The target was a T9SS type A sorting domain-containing protein from Aquimarina sp. RZ0, possibly a single domain of it: MLMFVLYIIDNNDTFDGINIYPNPIISTISISLEEINDSSVQIMNIIGNVIIDKKMESKMTHIDLQDMPKGMYLMRIRSNNKTVIKKVIKE

The starting binder was a nanobody, numbered sequentially rather than by an antibody scheme: QVQLVESGGGLVQPGGSLRLSCAASRSINSLFIVGWYRQAPGKERESVASHFEGLPAIYADSVKGRFTISRDNAKNTVYLQMNSLKPEDTAVYYCTTGDAITLERSWGQGTQVTVSS

In silico complex, binder last:
């Protein structure tokens, strides 16, 4: 079984308090927020198509990336009317 | 809303080059996905090139090594350098931008590129 590794390359943050792990990633990522208020996460390819769109209903959210093709992605995390974009590479 | 206007299209012989420009009506910054699509007669619109700042650009296999996307955020302009043009590159070329913050996507009206002897 191939091990999947997800690298997060953070270039443009609008807020802190987001934790994404494990690092390196195998097949599931965990996203931790300090607070939840209208919170969501999207994962997009570089063409701009949203592939994963999930509402975050607890301070800890798990996303299964097992079937996602290798490549470059953008992860959009929104909470409390703030948005951060994380650059993500799935190996 | 971002309005996009393409220019630089035209008629060119095979093997020639063109540089397309796309002027945006307001600031595009590092949180915009920029791209070029094309549509040939009777075919579906296809992605040609895409770029998000800080990552390598992505190209359709048919244009790799011949086309280069770039941008100048200070001029609110996206470019497509098209080299070694072939008749199969004949299409209307569209500029597109996607705001990664709002998920809003904008499209230009298109510029015709014709590669013919």
């Amino acid at each position: 079984m191939l091990m999947f590794v997800l690298y997060i390359i953070d270039n443009n943050d609008t807020f802190d308090g987001i934790n994404i792990y494990p690092n390196p990633i195998i097949s599931t990522i965990s996203i931790s927020l300090e607070e939840i208020n209208d919170s969501s996460v999207q994962i997009m390819n570089i063409i701009g198509n949203v592939i994963i769109d999930k509402k975050m209903e607890s301070k800890m959210t798990h996303i299964d990336l097992q079937d996602m093709p290798k490549g470059m992605y953008l992860m959009r995390i929104r909470s409390n009317n703030k948005t951060v974009i994380k650059k993500v590479i799935k190996e | 809303q971002v309005q996009l206007v393409e220019s630089g299209g035209g008629l060119v012989q095979p093997g020639g080059s063109l540089r397309l420009s796309c002027a945006a009506s307001r600031s595009i910054n590092s949180l915009f996905i920029v791209g070029w699509y094309r549509q040939a007669p009777g075919k579906e619109r296809e992605s040609v090139a895409s770029h998000f700042e800080g990552l390598p650009a992505i190209y359709a296999d048919s244009v790799k090594g011949r086309f280069t996307i770039s941008r100048d955020n200070a001029k609110n302009t996206v470019y497509l350098q098209m080299n070694s043009l072939k008749p199969e590159d004949t299409a209307v070329y569209y500029c597109t931008t996607g705001d990664a913050i709002t998920l809003e996507r904008s499209w230009g009206q298109g510029t015709q590129v014709t590669v013919s002897s």

All structures and changes in binding reported here were predicted, and none was measured.

The first trial, F52H, changed a CDR2 phenylalanine that lay against Ile46, Leu74, Ile85 and Lys87 of the target. The variant ranked far lower than the starting design, and no reliable binding pose emerged. Histidine is smaller and more polar than phenylalanine, and probably made a poor partner for this largely aliphatic surface.

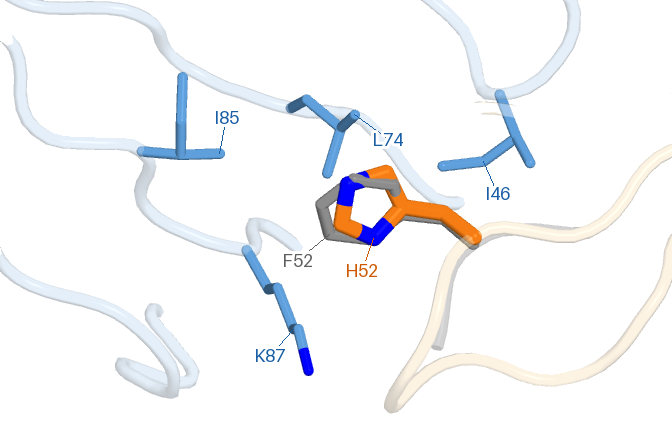
F52H laid onto the earlier design's pose, with the old side chain gray, the new one orange, and target residues Ile46, Leu74, Ile85 and Lys87 blue. The close-ups each come from a single predicted structure, whose polar contacts are dashed; the discussion ignores those that don't recur across predictions.

G54Q added a side chain to CDR2 where the glycine had only grazed the target's Lys87. It came out far behind in the prediction, with the nanobody's placement uncertain. So slight a contact did not explain the loss, although the loop may have needed a backbone conformation that glycine adopts most easily.

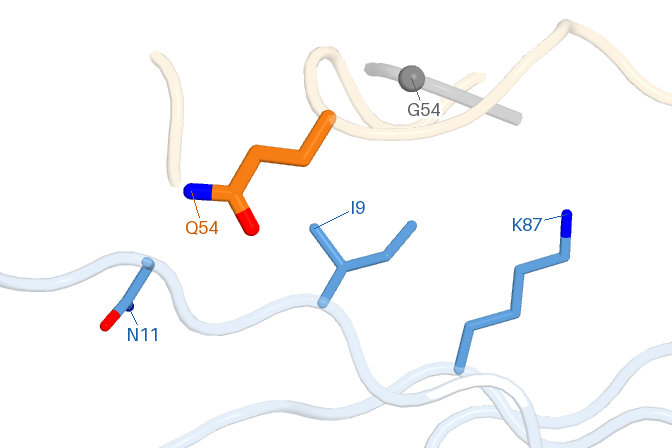
G54Q with target residues Ile9, Asn11 and Lys87.

F52M put a flexible thioether chain in place of the ring that met the target's Ile46, Leu74, Ile85 and Lys87. It was expected to hurt binding severely and gave no dependable complex. Since methionine is also nonpolar, hydrophobicity alone appeared insufficient at this position.

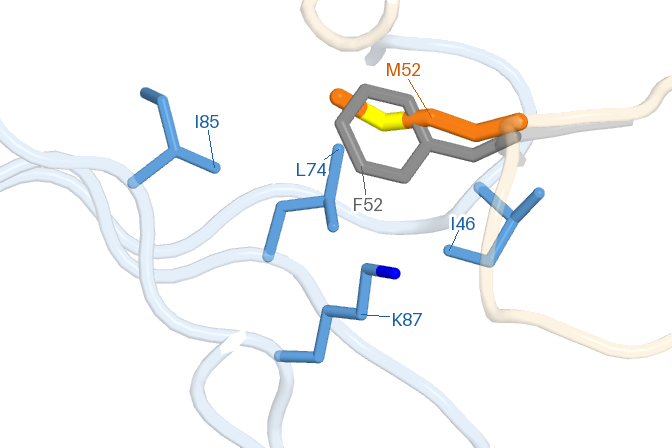
F52M superimposed on the earlier pose, beside target residues Ile46, Leu74, Ile85 and Lys87.

In CDR1, I33A shortened a residue that rested on the target's Leu74. The design ranked far lower and could not be positioned with confidence. Trimming isoleucine to a methyl group plausibly left a gap in the hydrophobic packing.

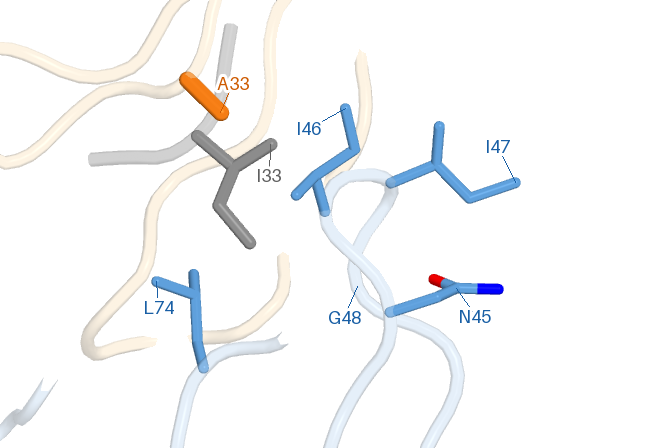
I33A with target residues Asn45 to Gly48 and Leu74.

S50Y introduced an aromatic ring where a small CDR2 serine sat against Ile46 and Ile47 of the target. This variant fell far behind the starting design in the prediction. Its binding mode was unresolved, but tyrosine may have been too large for the space beside the two isoleucines.

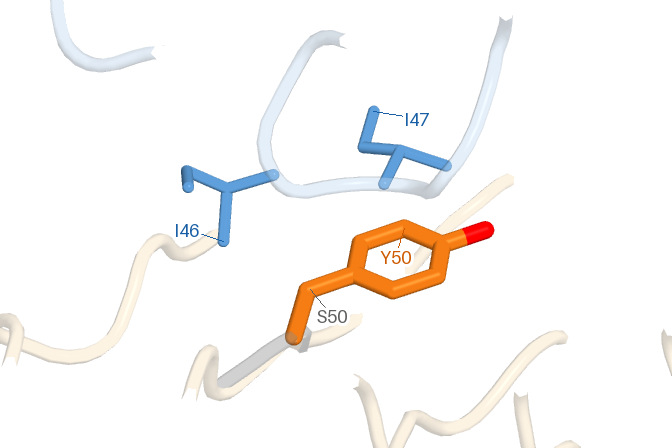
S50Y overlaid on the earlier pose, with target residues Ile46 and Ile47.

I33L exchanged the isoleucine touching the target's Leu74 for its isomer. The substitution was expected to hurt greatly, and no trustworthy pose was found. Taken with the alanine result, this suggested that position 33 depended on isoleucine's β-branched shape as well as its volume.

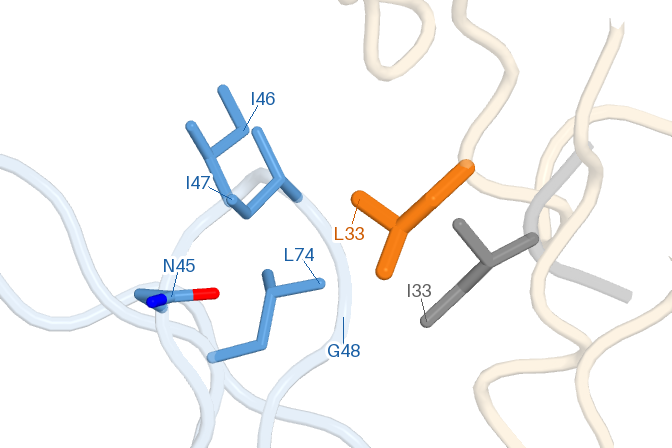
I33L with target residues Asn45 to Gly48 and Leu74.

E53R reversed the charge of a CDR2 residue whose backbone formed a hydrogen bond with the target's Lys87. It ranked far lower, without a well-defined complex. A backbone bond does not require a particular side chain, so the cause may have been repulsion between the arginine and the nearby lysine.

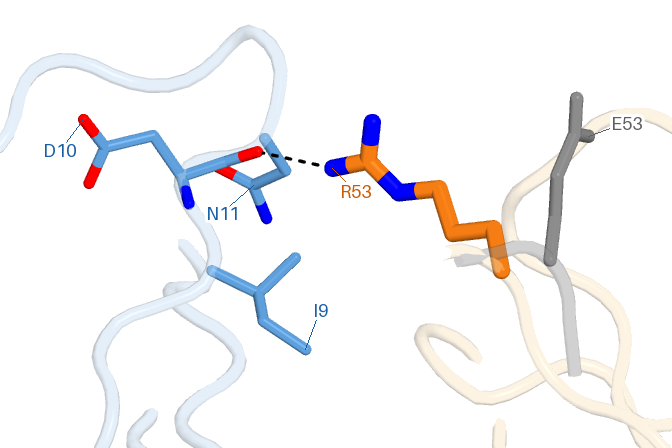
E53R with target residues Ile9, Asp10 and Asn11.

L31N placed a polar amide in CDR1, where leucine had contacted Asn12 and Ile85 of the target. The variant came out ahead in the prediction and became the running best, so later trials carried L31N. The new asparagine only brushed Ile85, and the contacts did not account for the gain. A polar residue may simply have suited a partly exposed position at the rim of the interface.

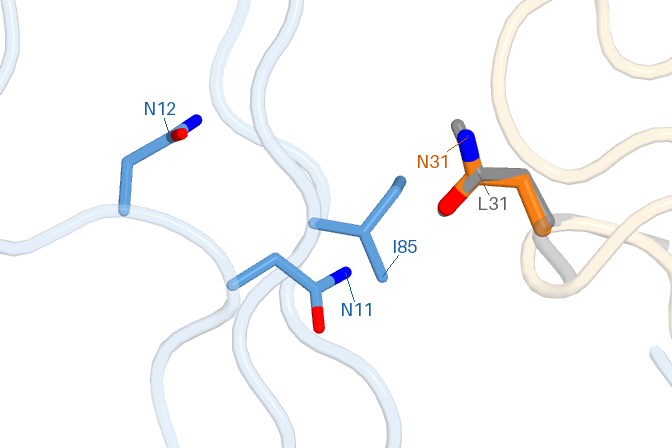
L31N with target residues Asn11, Asn12 and Ile85.

L55Y enlarged a CDR2 leucine that nestled against the target's Ile46, Met72 and Lys87. It ranked far lower than the running best, and its placement was unreliable. The long, rigid phenol probably could not fit where the branched aliphatic chain had.

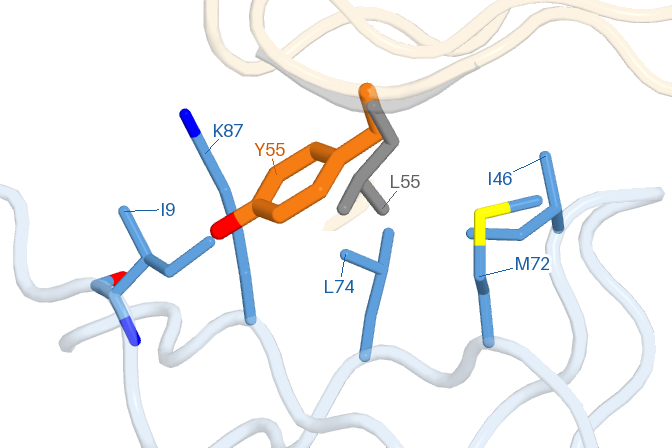
L55Y laid onto the earlier pose, with target residues including Ile46, Met72 and Lys87.

F52Y added a hydroxyl to the ring that contacted Ile46, Leu74, Ile85 and Lys87 of the target. Predicted binding was essentially unchanged, and the substitution was not kept. Tyrosine retained Leu74 and Lys87 as partners but lost the two isoleucines. Its tolerance, unlike histidine or methionine, pointed to a preference for a six-membered aromatic ring.

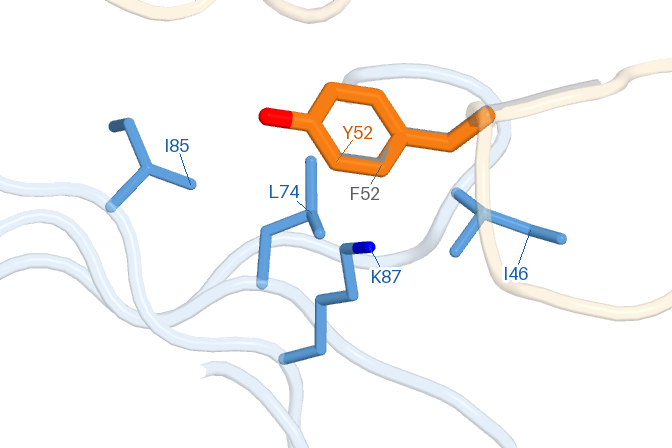
F52Y with target residues Ile46, Leu74, Ile85 and Lys87.

In CDR3, I101V trimmed a residue that lay on the target's Thr83 and Ile85 and hydrogen-bonded through its backbone to Arg76. The variant ranked about level with the running best, which stayed in place. Valine preserved the bond and the Thr83 contact but no longer reached Ile85, suggesting that this last contact contributed little.

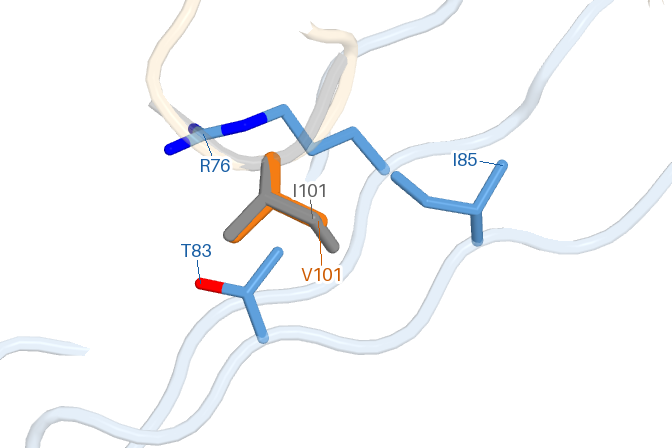
I101V with target residues Arg76, Thr83 and Ile85.

L55Q brought an amide to the site where leucine met the target's Ile46, Met72 and Lys87. It was expected to hurt binding badly, and no convincing pose remained. Burying a polar group against nonpolar side chains is costly, and together with L55Y this implied a need for a moderately sized aliphatic residue.

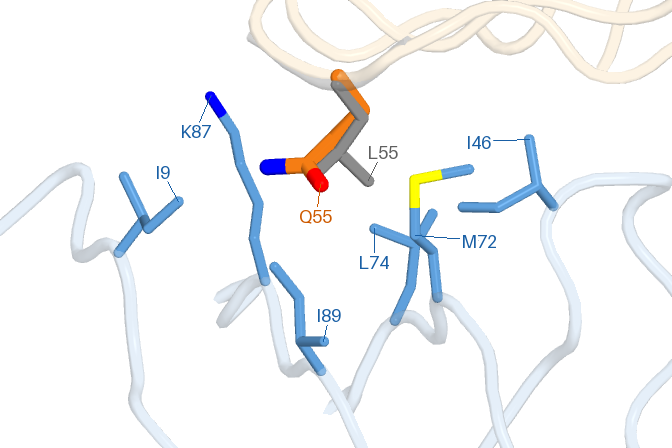
L55Q superimposed on the earlier pose, with target residues including Ile46, Met72 and Lys87.

A100V enlarged a CDR3 alanine that touched the target's Ile85 and made a backbone hydrogen bond to its Arg76. The prediction showed no clear difference, and alanine was retained. Valine made the same contacts, so its extra methyl groups apparently found nothing further to engage.

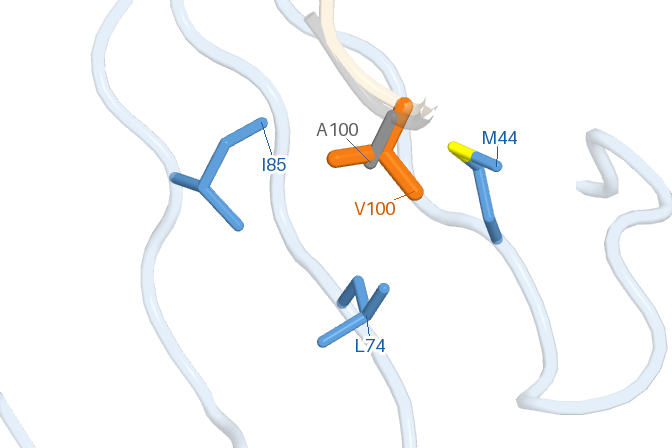
A100V with target residues Met44, Leu74 and Ile85.

E53D shortened the acidic residue whose main chain bonded to the target's Lys87. It ranked about the same and was not carried forward. The hydrogen bond persisted, and comparison with E53R suggested that charge mattered more here than the exact length of the acidic side chain.

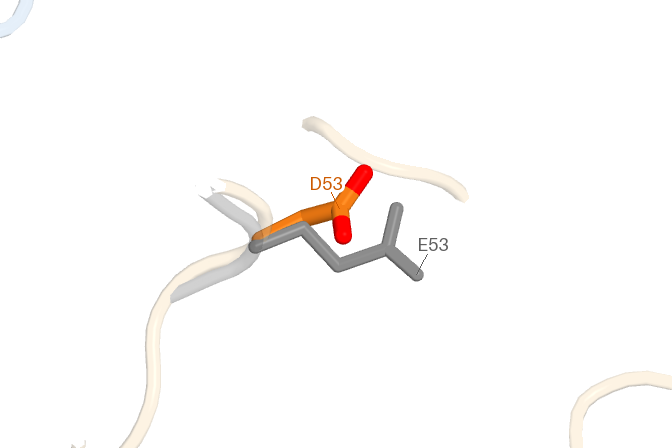
E53D, with no target residue close enough to be drawn.

F52M was then tried in the L31N background, again replacing the ring set against the target's Ile46, Leu74, Ile85 and Lys87. It came out far behind in the prediction, once more lacking a credible pose. The agreement between backgrounds strengthened the inference that a flat, rigid ring was needed.

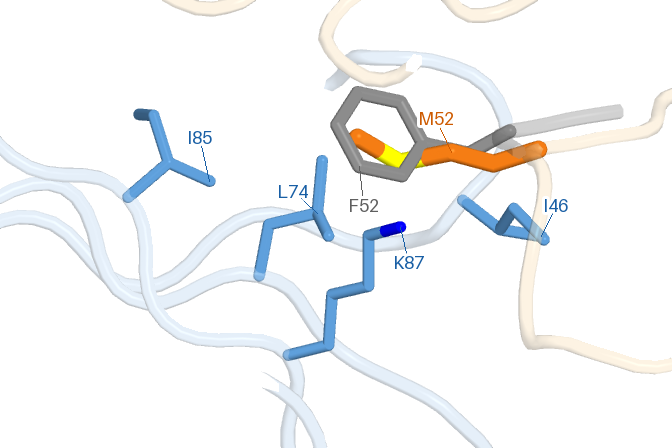
F52M with target residues Ile46, Leu74, Ile85 and Lys87.

G98F installed a large aromatic side chain at a CDR3 glycine that had no consistent contact with the target. The variant ranked higher, and L31N/G98F became the running best. The new ring lay against Met44 and Gly48 of the target, while the binder's Leu103 gained a contact with the target's Gln42. Phenylalanine probably covered underused surface, since methionine packs well with aromatic rings and glycine leaves its backbone accessible.

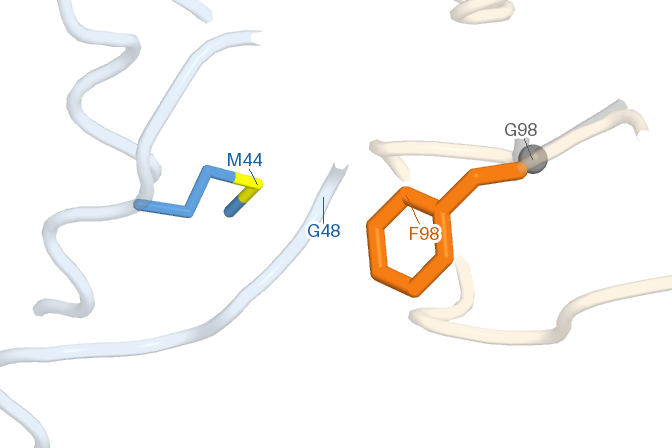
G98F with target residues Met44 and Gly48.

I58L moved the branch point of a CDR2 side chain that contacted the target's Ile46 and Met72. It was expected neither to help nor to hurt, and was not adopted. Leucine kept Ile46 and traded Met72 for Ile47. The binder's Ser50 gained a hydrogen bond to the backbone of target Ile46, while its Leu55 lost contact with that residue, so the gains and losses may have cancelled.

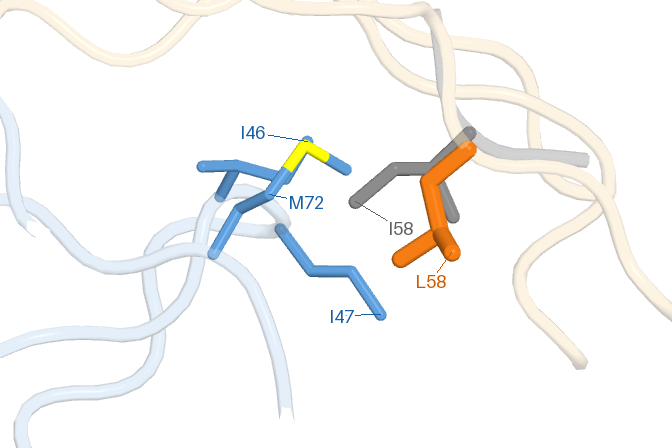
I58L with target residues Ile46, Ile47 and Met72.

A100L extended the alanine that sat on the target's Ile85 and bonded through its backbone to Arg76. It finished roughly even with the running best in the prediction and did not replace it. Leucine kept both interactions and also reached the target's Met44 and Leu74, but the binder's Ile101 lost its contact with Ile85. As with valine, added bulk brought no net benefit, perhaps because the backbone bond was this position's main contribution.

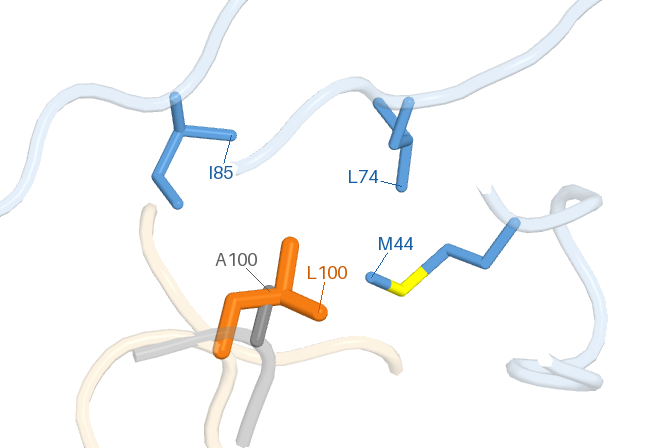
A100L with target residues Met44, Leu74 and Ile85.

The best design overall was L31N/G98F, which ranked far higher than the starting nanobody and had an interface predicted with moderate confidence.

Its sequence was: QVQLVESGGGLVQPGGSLRLSCAASRSINSNFIVGWYRQAPGKERESVASHFEGLPAIYADSVKGRFTISRDNAKNTVYLQMNSLKPEDTAVYYCTTFDAITLERSWGQGTQVTVSS

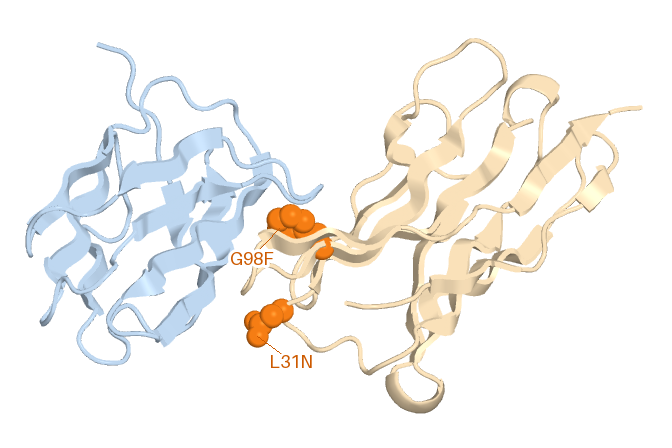
The final complex, with the target pale blue, the binder pale orange and the side chains changed by L31N/G98F as orange spheres.

Taken together, the predictions favored a binder that covered the target's hydrophobic surface around Met44, Ile46, Ile47, Met72, Leu74 and Ile85 with closely fitting side chains. On the nanobody, they favored isoleucine at 33, phenylalanine or tyrosine at 52, leucine at 55, isoleucine or leucine at 58, and phenylalanine at 98 to reach the target's Met44 and Gly48. Binder positions 100 and 101 supplied backbone hydrogen bonds to the target's Arg76 and tolerated the aliphatic alternatives tried, while position 53, bonded to its Lys87, accepted either acidic residue. At binder position 31, asparagine was preferred to leucine. The predictions argued against replacing the binder's small Ser50 or Gly54 with larger residues, placing a positive charge at 53, shrinking or reshaping Ile33, giving up the six-membered ring at 52, or putting a polar or aromatic side chain at 55.